Designing a minibinder against a four-helix bundle copper-binding protein

The surface covered by the binder was a pair of neighbouring helices and the short loop joining them, on a four-helix bundle copper-binding protein from Cryobacterium. It had a hydrophobic middle, acidic edges and glycines in the loop. All the structures and binding outcomes here came from computation, and none was measured.

The target sequence was: MNANLFAAASPVEVQDCIDACTDLERISEDCAEACLRLHGGDDDVTECFLADLDCVEVCAATNRLLGWRSRSDGPTTQAMLQACREAASVSIAACERMLPGRPHWTSCVPAAHRAIAACTALLEVFEPDAV

The starting 65-residue binder was: MNVSKRAILLVLFFAQLVEEKPEKLDEAIEELKRAFFTEDEKKVGIEILKSSDNPNAQKLIKVVE

Backbone model:
Amino acid sequence: MNANLFAAASPVEVQDCIDACTDLERISEDCAEACLRLHGGDDDVTECFLADLDCVEVCAATNRLLGWRSRSDGPTTQAMLQACREAASVSIAACERMLPGRPHWTSCVPAAHRAIAACTALLEVFEPDAV
Amino acid sequence: MNVSKRAILLVLFFAQLVEEKPEKLDEAIEELKRAFFTEDEKKVGIEILKSSDNPNAQKLIKVVE
């Protein structure tokens, strides 16, 4: 664990990531419920539904780990930030396949991009030599 | 008492899918087999499926059990 004050992320960067993941969690849940209301769903709807459910779980886990003040920069948190970026990326791909003609999903792509950016910013601080 | 919203949404989504598109029954079976439900989630999921009048949704009961 690198607990050096010079290596620690600022409180603002941590809070920004928590906020981004909180928003993505909520929006992903809303999008999953919207997928449920699409009668006669096709393969794209199923993929979007499952990707949204993954984002809900991973964002919630990320927020819980970021809330541990004494261990927020440890290897478990770093692995979870990577998983969060992956889940958000899958959600972007699935949502973008739905967006032509489905404006209900217009908020999920920006929320996922914001979460990816916030997770990336923390990873660069926590492990500046890792990519 | 250990029932996640994720488990409820999974059962509802695939029940609706097979009601609307009977040809998707095998896909719904495979996706629900991949889910790991708690015992409480199984009970709630089965009650959801039993409440459906649709015979394809009722076929999913054995998958959740």

The binder lay on this surface mainly by its first helix. Its Leu9, Leu10, Leu12 and Phe13 covered the target's Leu36, Phe49 and Leu53, while its Lys5 and Lys24 paired with acids at opposite ends. A script chose the substitutions, making each mutant from the running best, against which it was then compared.

The first mutant changed Leu9 to Trp, Leu10 to Met and Phe13 to Trp, and the predicted effect was negative. Leu9 had rested on the target's Glu33, Phe49 and Leu53, Leu10 on Leu53, and Phe13 among Cys35, Leu36, Val45, Thr46 and Phe49. The mutant could not be placed reliably. The tryptophans may have been too bulky for this central patch, though no substitution was tested alone.

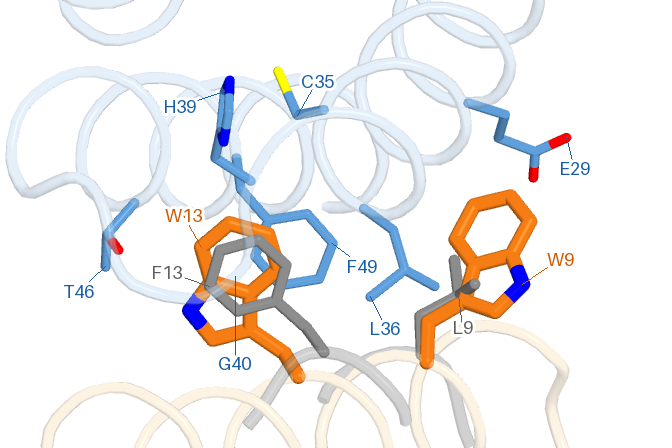
Phe13 to Trp and Leu9 to Trp near the target's Leu36, Thr46 and Phe49, with old side chains gray, new ones orange and target residues blue. The close-ups each come from a single predicted structure, whose polar contacts are dashed; the text counts only contacts that most of the models share.

Leu10 to Arg, by itself, left predicted affinity about the same. The arginine lay against the target's Leu53 as the leucine had, probably using its aliphatic stem, and the binder's Arg6 gained a salt bridge to Glu57. The starting design remained the running best.

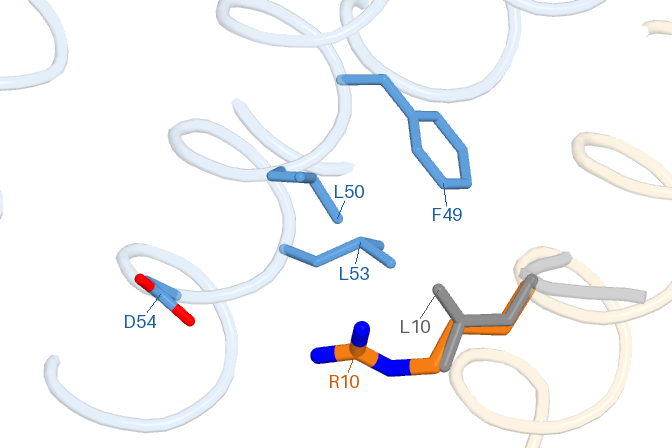
Leu10 to Arg beside the target's Phe49, Leu50, Leu53 and Asp54.

With Glu20 to His and Glu27 to Leu, the modelled interface improved. His20, in the first helix, kept the glutamate's contacts with the target's loop residues His39 and Gly40. Glu27, in the second helix, had sat close to the target's Asp43, a like charge, whereas Leu27 only grazed Thr46. Removing negative charge near an acidic surface was a plausible reason, although either substitution could have contributed. Both were carried forward.

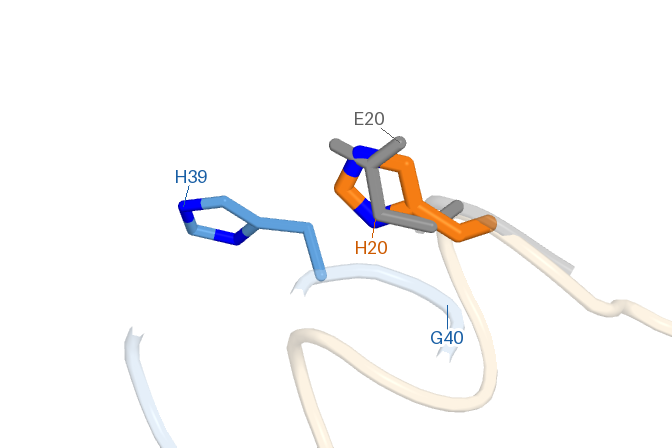
Glu20 to His beside the target's His39 and Gly40.

Next came Phe13 to Tyr, Glu31 to Lys and Pro55 to Glu, and predicted affinity increased. Tyr13 kept the phenylalanine's packing and added hydrogen bonds to the backbone and side chain of the target's Thr46. Position 31, in the second helix, touched Leu50 before and after, and position 55, in the fourth, had no lasting contact. The new hydroxyl offered the most visible explanation, but the credit belonged to the set, which became the running best.

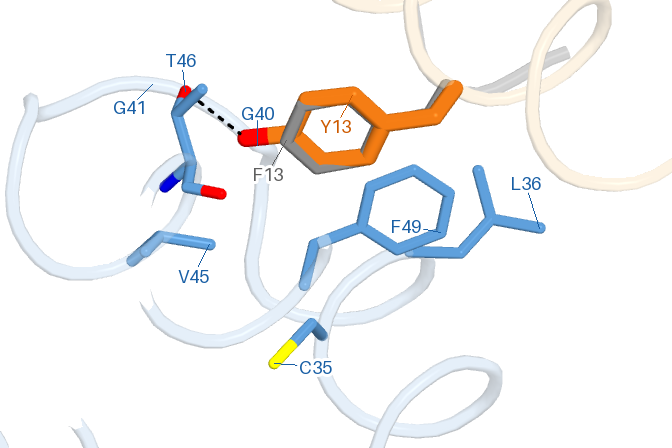
Phe13 to Tyr among the target's Cys35, Leu36, Val45, Thr46 and Phe49.

The combination of Lys5 to Asn, Arg6 to Phe and Leu27 to Ile was expected to hurt badly. Lys5 had formed salt bridges with the target's Glu29 and Glu33, while Asn5 only hydrogen-bonded to Glu29. Phe6 still lay on Leu53 and Glu57 but lacked the arginine's salt bridge to Asp54. Neither residue at position 27 held a steady contact. The likeliest cost was the loss of positive charge facing the target's acids.

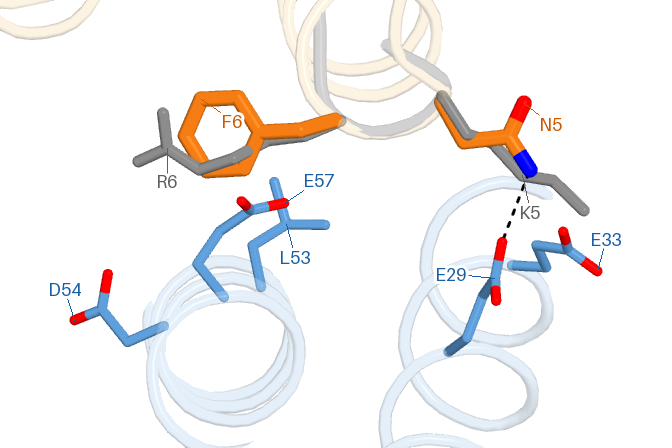
Arg6 to Phe and Lys5 to Asn near the target's Glu29, Glu33, Leu53, Asp54 and Glu57.

For Arg6 to Lys, Leu10 to Asp and Lys24 to Leu, the predicted effect was strongly negative. No dependable binding position emerged. The substitutions shortened the side chain that had reached the target's Asp54, put a carboxylate where leucine had covered Leu53, and removed the partner of Asp43. A more negative binder presumably suited this acidic face poorly.

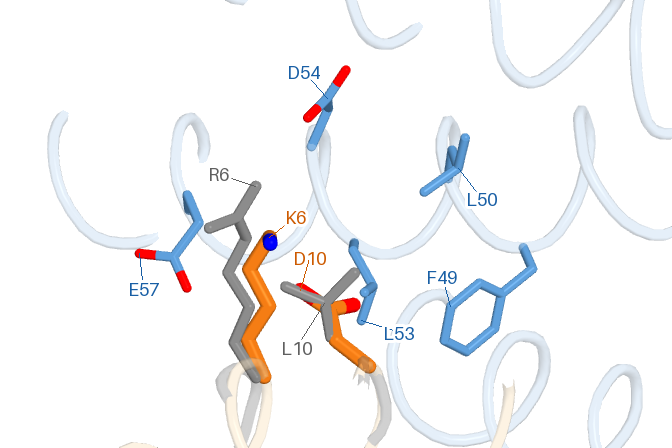
Arg6 to Lys and Leu10 to Asp, laid onto the earlier design's pose, near the target's Leu53, Asp54 and Glu57.

When Tyr13 to Leu was tried alone, predicted affinity decreased sharply. The tyrosine had spanned the target's Cys35, Leu36, Val45, Thr46 and Phe49, and without it the binder had no well-defined placement. Leucine is hydrophobic too, so this spot seemed to need more, probably the reach and flat face of a ring.

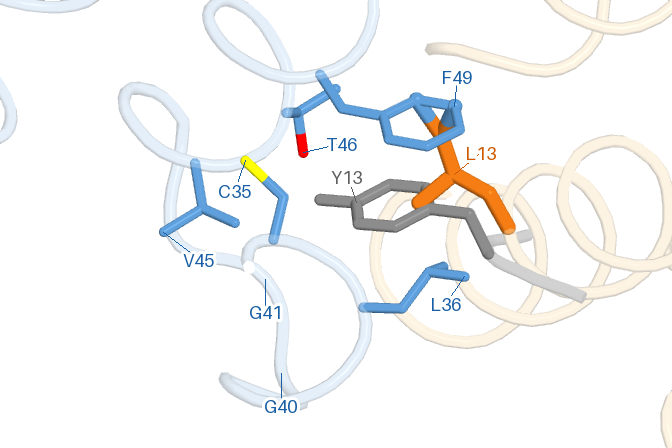
Tyr13 to Leu among the target's Leu36, Val45, Thr46 and Phe49.

Another mutant carried Arg6 to Lys, Gln16 to Trp and Leu27 to Asp, and the modelled interface deteriorated severely, leaving no trustworthy pose. Arg6 had been paired with the target's Asp54, and Gln16, in the first helix, had packed against Leu36 and hydrogen-bonded to its backbone. Tryptophan may have crowded that spot, and Asp27 returned an acid to a position once close to Asp43. Their effects could not be separated.

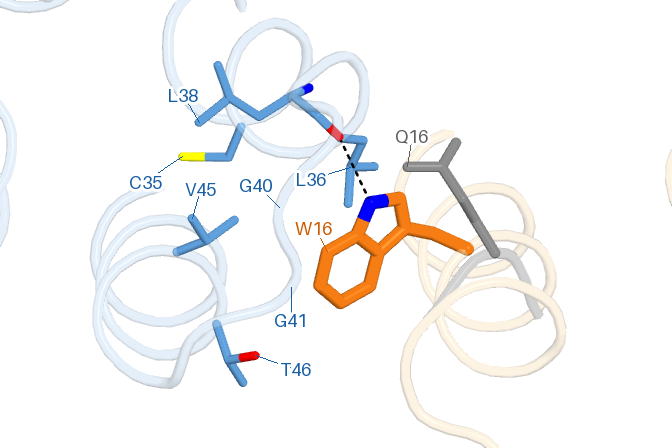
Gln16 to Trp near the target's Cys35, Leu36, Leu38 and Gly40.

Lys24 to Tyr, in the loop after the binder's first helix, was expected to help. The lysine had made a salt bridge to the target's Asp43. The tyrosine instead packed against Asp42 and Asp43 and hydrogen-bonded to the backbone and side chain of Asp43. The binder's His20 also gained a hydrogen bond to the backbone of His39, while Arg6 lost its bridge to Asp54. A close fit apparently counted for more here than opposite charge, and this mutant became the running best.

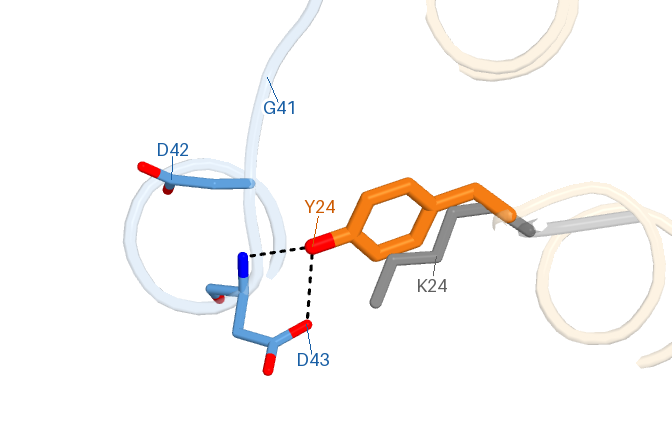
Lys24 to Tyr beside the target's Gly41, Asp42 and Asp43.

Reversing two earlier substitutions, Tyr13 to Phe and Tyr24 to Lys, had a negative predicted effect. Phe13 still filled the central patch but could not hydrogen-bond to the target's Thr46, and Lys24 returned to a simple salt bridge with Asp43. Nearby contacts went too: Phe14 with the target's Thr46, Leu17 with Gly41, and His20 with the backbone of His39. This fitted the idea that the tyrosines helped seat that end of the binder.

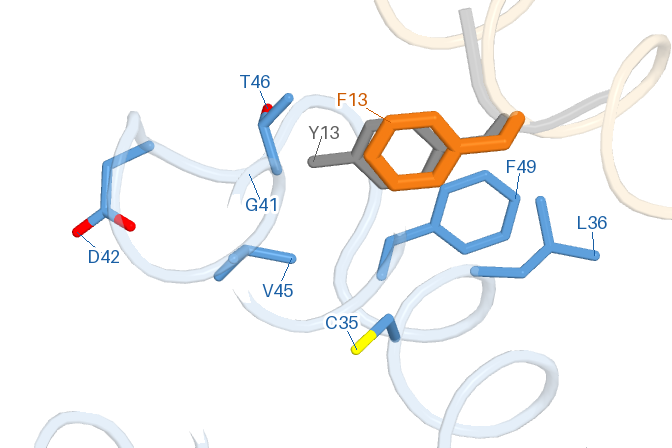
Tyr13 to Phe among the target's Cys35, Leu36, Val45, Thr46 and Phe49.

Lys5 to Arg with Gln16 to Ile made little difference to predicted affinity. Arg5 extended the lysine's salt bridging from the target's Glu33 to Glu29 and Asp30 as well. Ile16 merely brushed Leu36, giving up the glutamine's hydrogen bond to that backbone and its packing on His39. Gain and loss may have cancelled, or both may have been small. Neither substitution was kept.

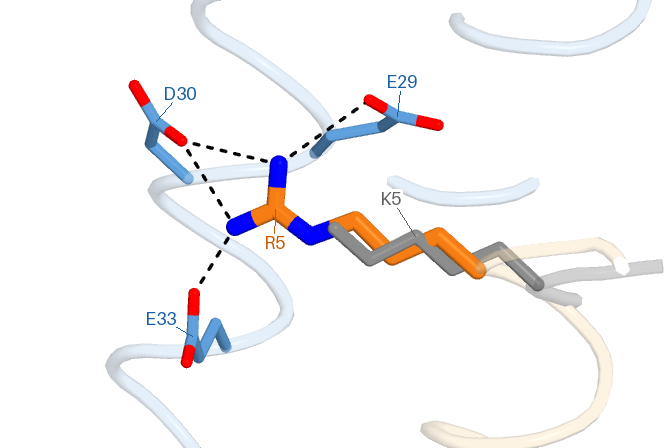
Lys5 to Arg facing the target's Glu29, Asp30 and Glu33.

With Tyr13 to Phe and Leu27 to Asn, predicted affinity decreased greatly. Again the ring stayed in place and the hydrogen bonds to the target's Thr46 disappeared. Position 27 went from a faint touch on Thr46 to a faint touch on Asp43, and the binder's Gln16 left His39. These contacts did not explain so large a drop. Leu27 might have supported the binder's own fold.

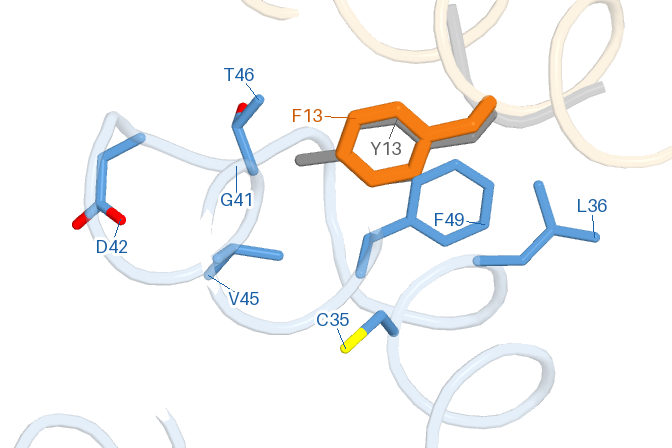
Tyr13 to Phe near the target's Leu36, Val45, Thr46 and Phe49.

The single substitution Tyr13 to Val was expected to hurt greatly, and the binder could not be positioned with confidence. Valine is short, favors helices less, and has no hydroxyl to offer the target's Thr46. It probably left the space between Leu36, Val45 and Phe49 underfilled, reinforcing the case for a ring.

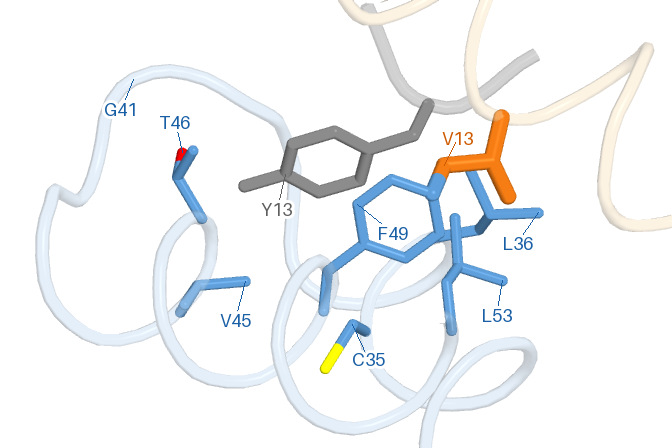
Tyr13 to Val among the target's Leu36, Val45, Thr46 and Phe49.

After Leu12 to Lys, Phe14 to Ala and Lys21 to Gly, the modelled interface deteriorated drastically, with no reliable pose. Leu12 had covered the target's Leu36, and Phe14 its Thr46 and Leu50. Lys21, in the binder's loop, had lain against Gly41 and hydrogen-bonded to its backbone. Putting a charge against a leucine, removing a ring or loosening the loop could each have been responsible.

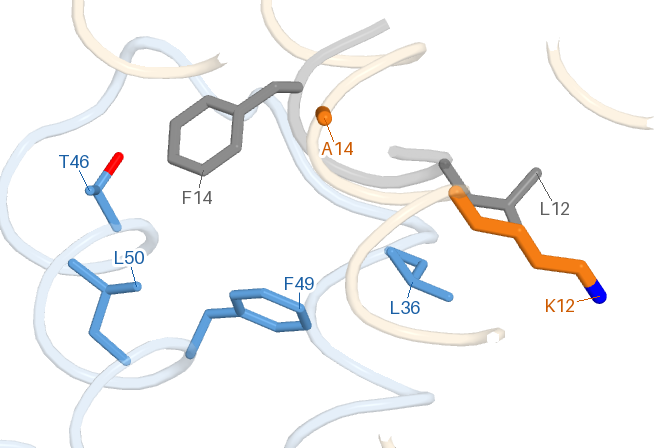
Phe14 to Ala and Leu12 to Lys near the target's Leu36, Thr46, Phe49 and Leu50.

Leu10 to Val had an essentially neutral predicted effect and was not carried forward. The smaller side chain packed against the target's Phe49 instead of Leu53, and the binder's Gln16 lost touch with His39. Since arginine had also been tolerated, position 10 appeared permissive.

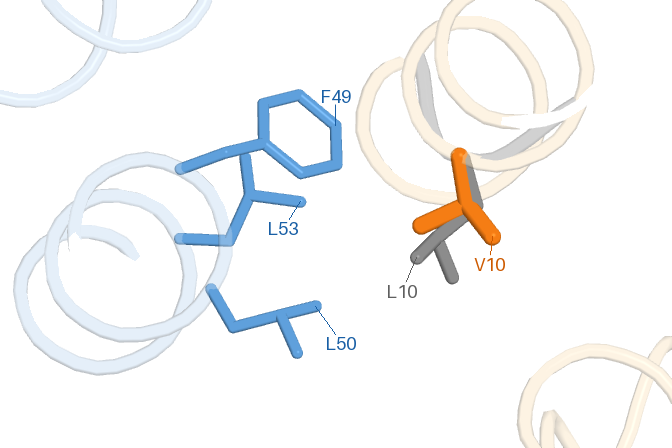
Leu10 to Val beside the target's Phe49, Leu50 and Leu53.

For Ile8 to Lys, Tyr24 to Lys and Glu55 to Pro, predicted affinity decreased. Positions 8 and 55 had no persistent target contact in either form. Lys24 again traded the tyrosine's packing and hydrogen bonds for a salt bridge to the target's Asp43. The binder's Leu17 and Lys21 shifted toward Gly40, and His20 lost its hydrogen bond to His39. Position 24 was the likeliest cause, given its earlier test alone.

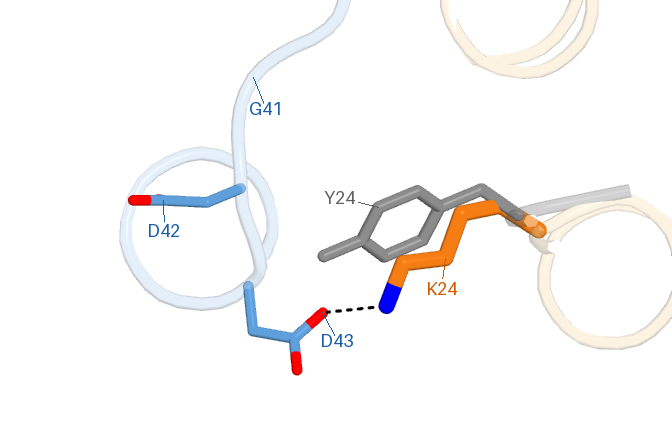
Tyr24 to Lys beside the target's Gly41, Asp42 and Asp43.

Gln16 to Ser together with Leu17 to Tyr had a strongly negative predicted effect. Ser16 scarcely reached the target's Leu36 and His39, and lacked the glutamine's backbone hydrogen bond. Tyr17 spread over Gly40 and Gly41, where leucine had touched only Gly41, and the binder's His20 and Lys21 lost their hydrogen bonds to that loop. The earlier Ile16 mutant had shed the glutamine's bond without a net penalty, so crowding by Tyr17 or the smallness of serine seemed more plausible causes.

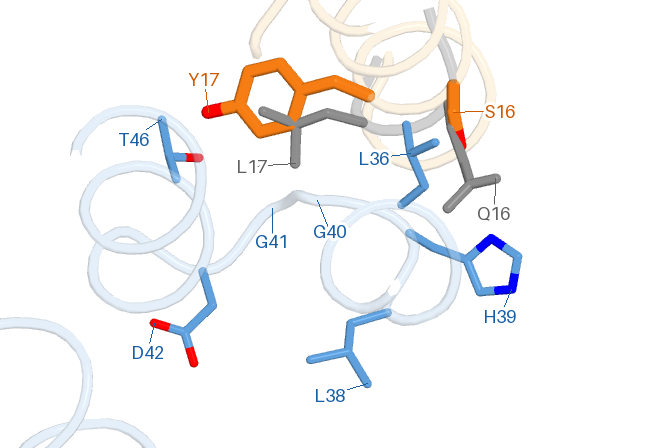
Gln16 to Ser and Leu17 to Tyr near the target's Leu36, His39, Gly40 and Gly41.

The best design overall was therefore the one completed by Lys24 to Tyr. It also carried Phe13 to Tyr, Glu20 to His, Glu27 to Leu, Glu31 to Lys and Pro55 to Glu. Its predicted affinity was far higher than at the start, and its interface was modelled with confidence.

Its sequence was: MNVSKRAILLVLYFAQLVEHKPEYLDLAIEKLKRAFFTEDEKKVGIEILKSSDNENAQKLIKVVE

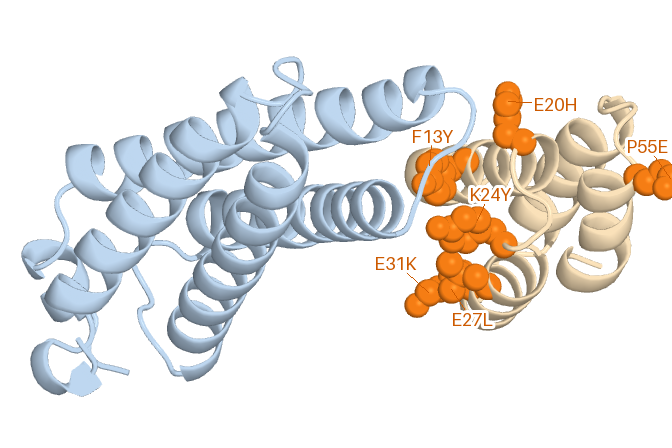
The final complex, with the target pale blue, the binder pale orange and the side chains that differ from the start as orange spheres.

For this target, the predictions favored an aromatic ring at binder position 13, preferably tyrosine, lying between the target's Leu36, Val45 and Phe49 and hydrogen-bonding to Thr46. They favored another tyrosine at position 24, against Asp42 and Asp43. Evidence from combined substitutions supported keeping the hydrophobic Leu9, Leu12 and Phe14 around the centre, positive side chains at 5 and 6 toward the acidic edge, and Gln16, Leu17, His20 and Lys21 along the target's loop, with leucine at 27. Position 10 accepted leucine, valine or arginine. The clearest thing to avoid was a smaller aliphatic residue at 13. Less certainly, the predictions also disfavored tryptophan in the central patch, extra bulk against the glycine loop, and acids at positions 10 and 27.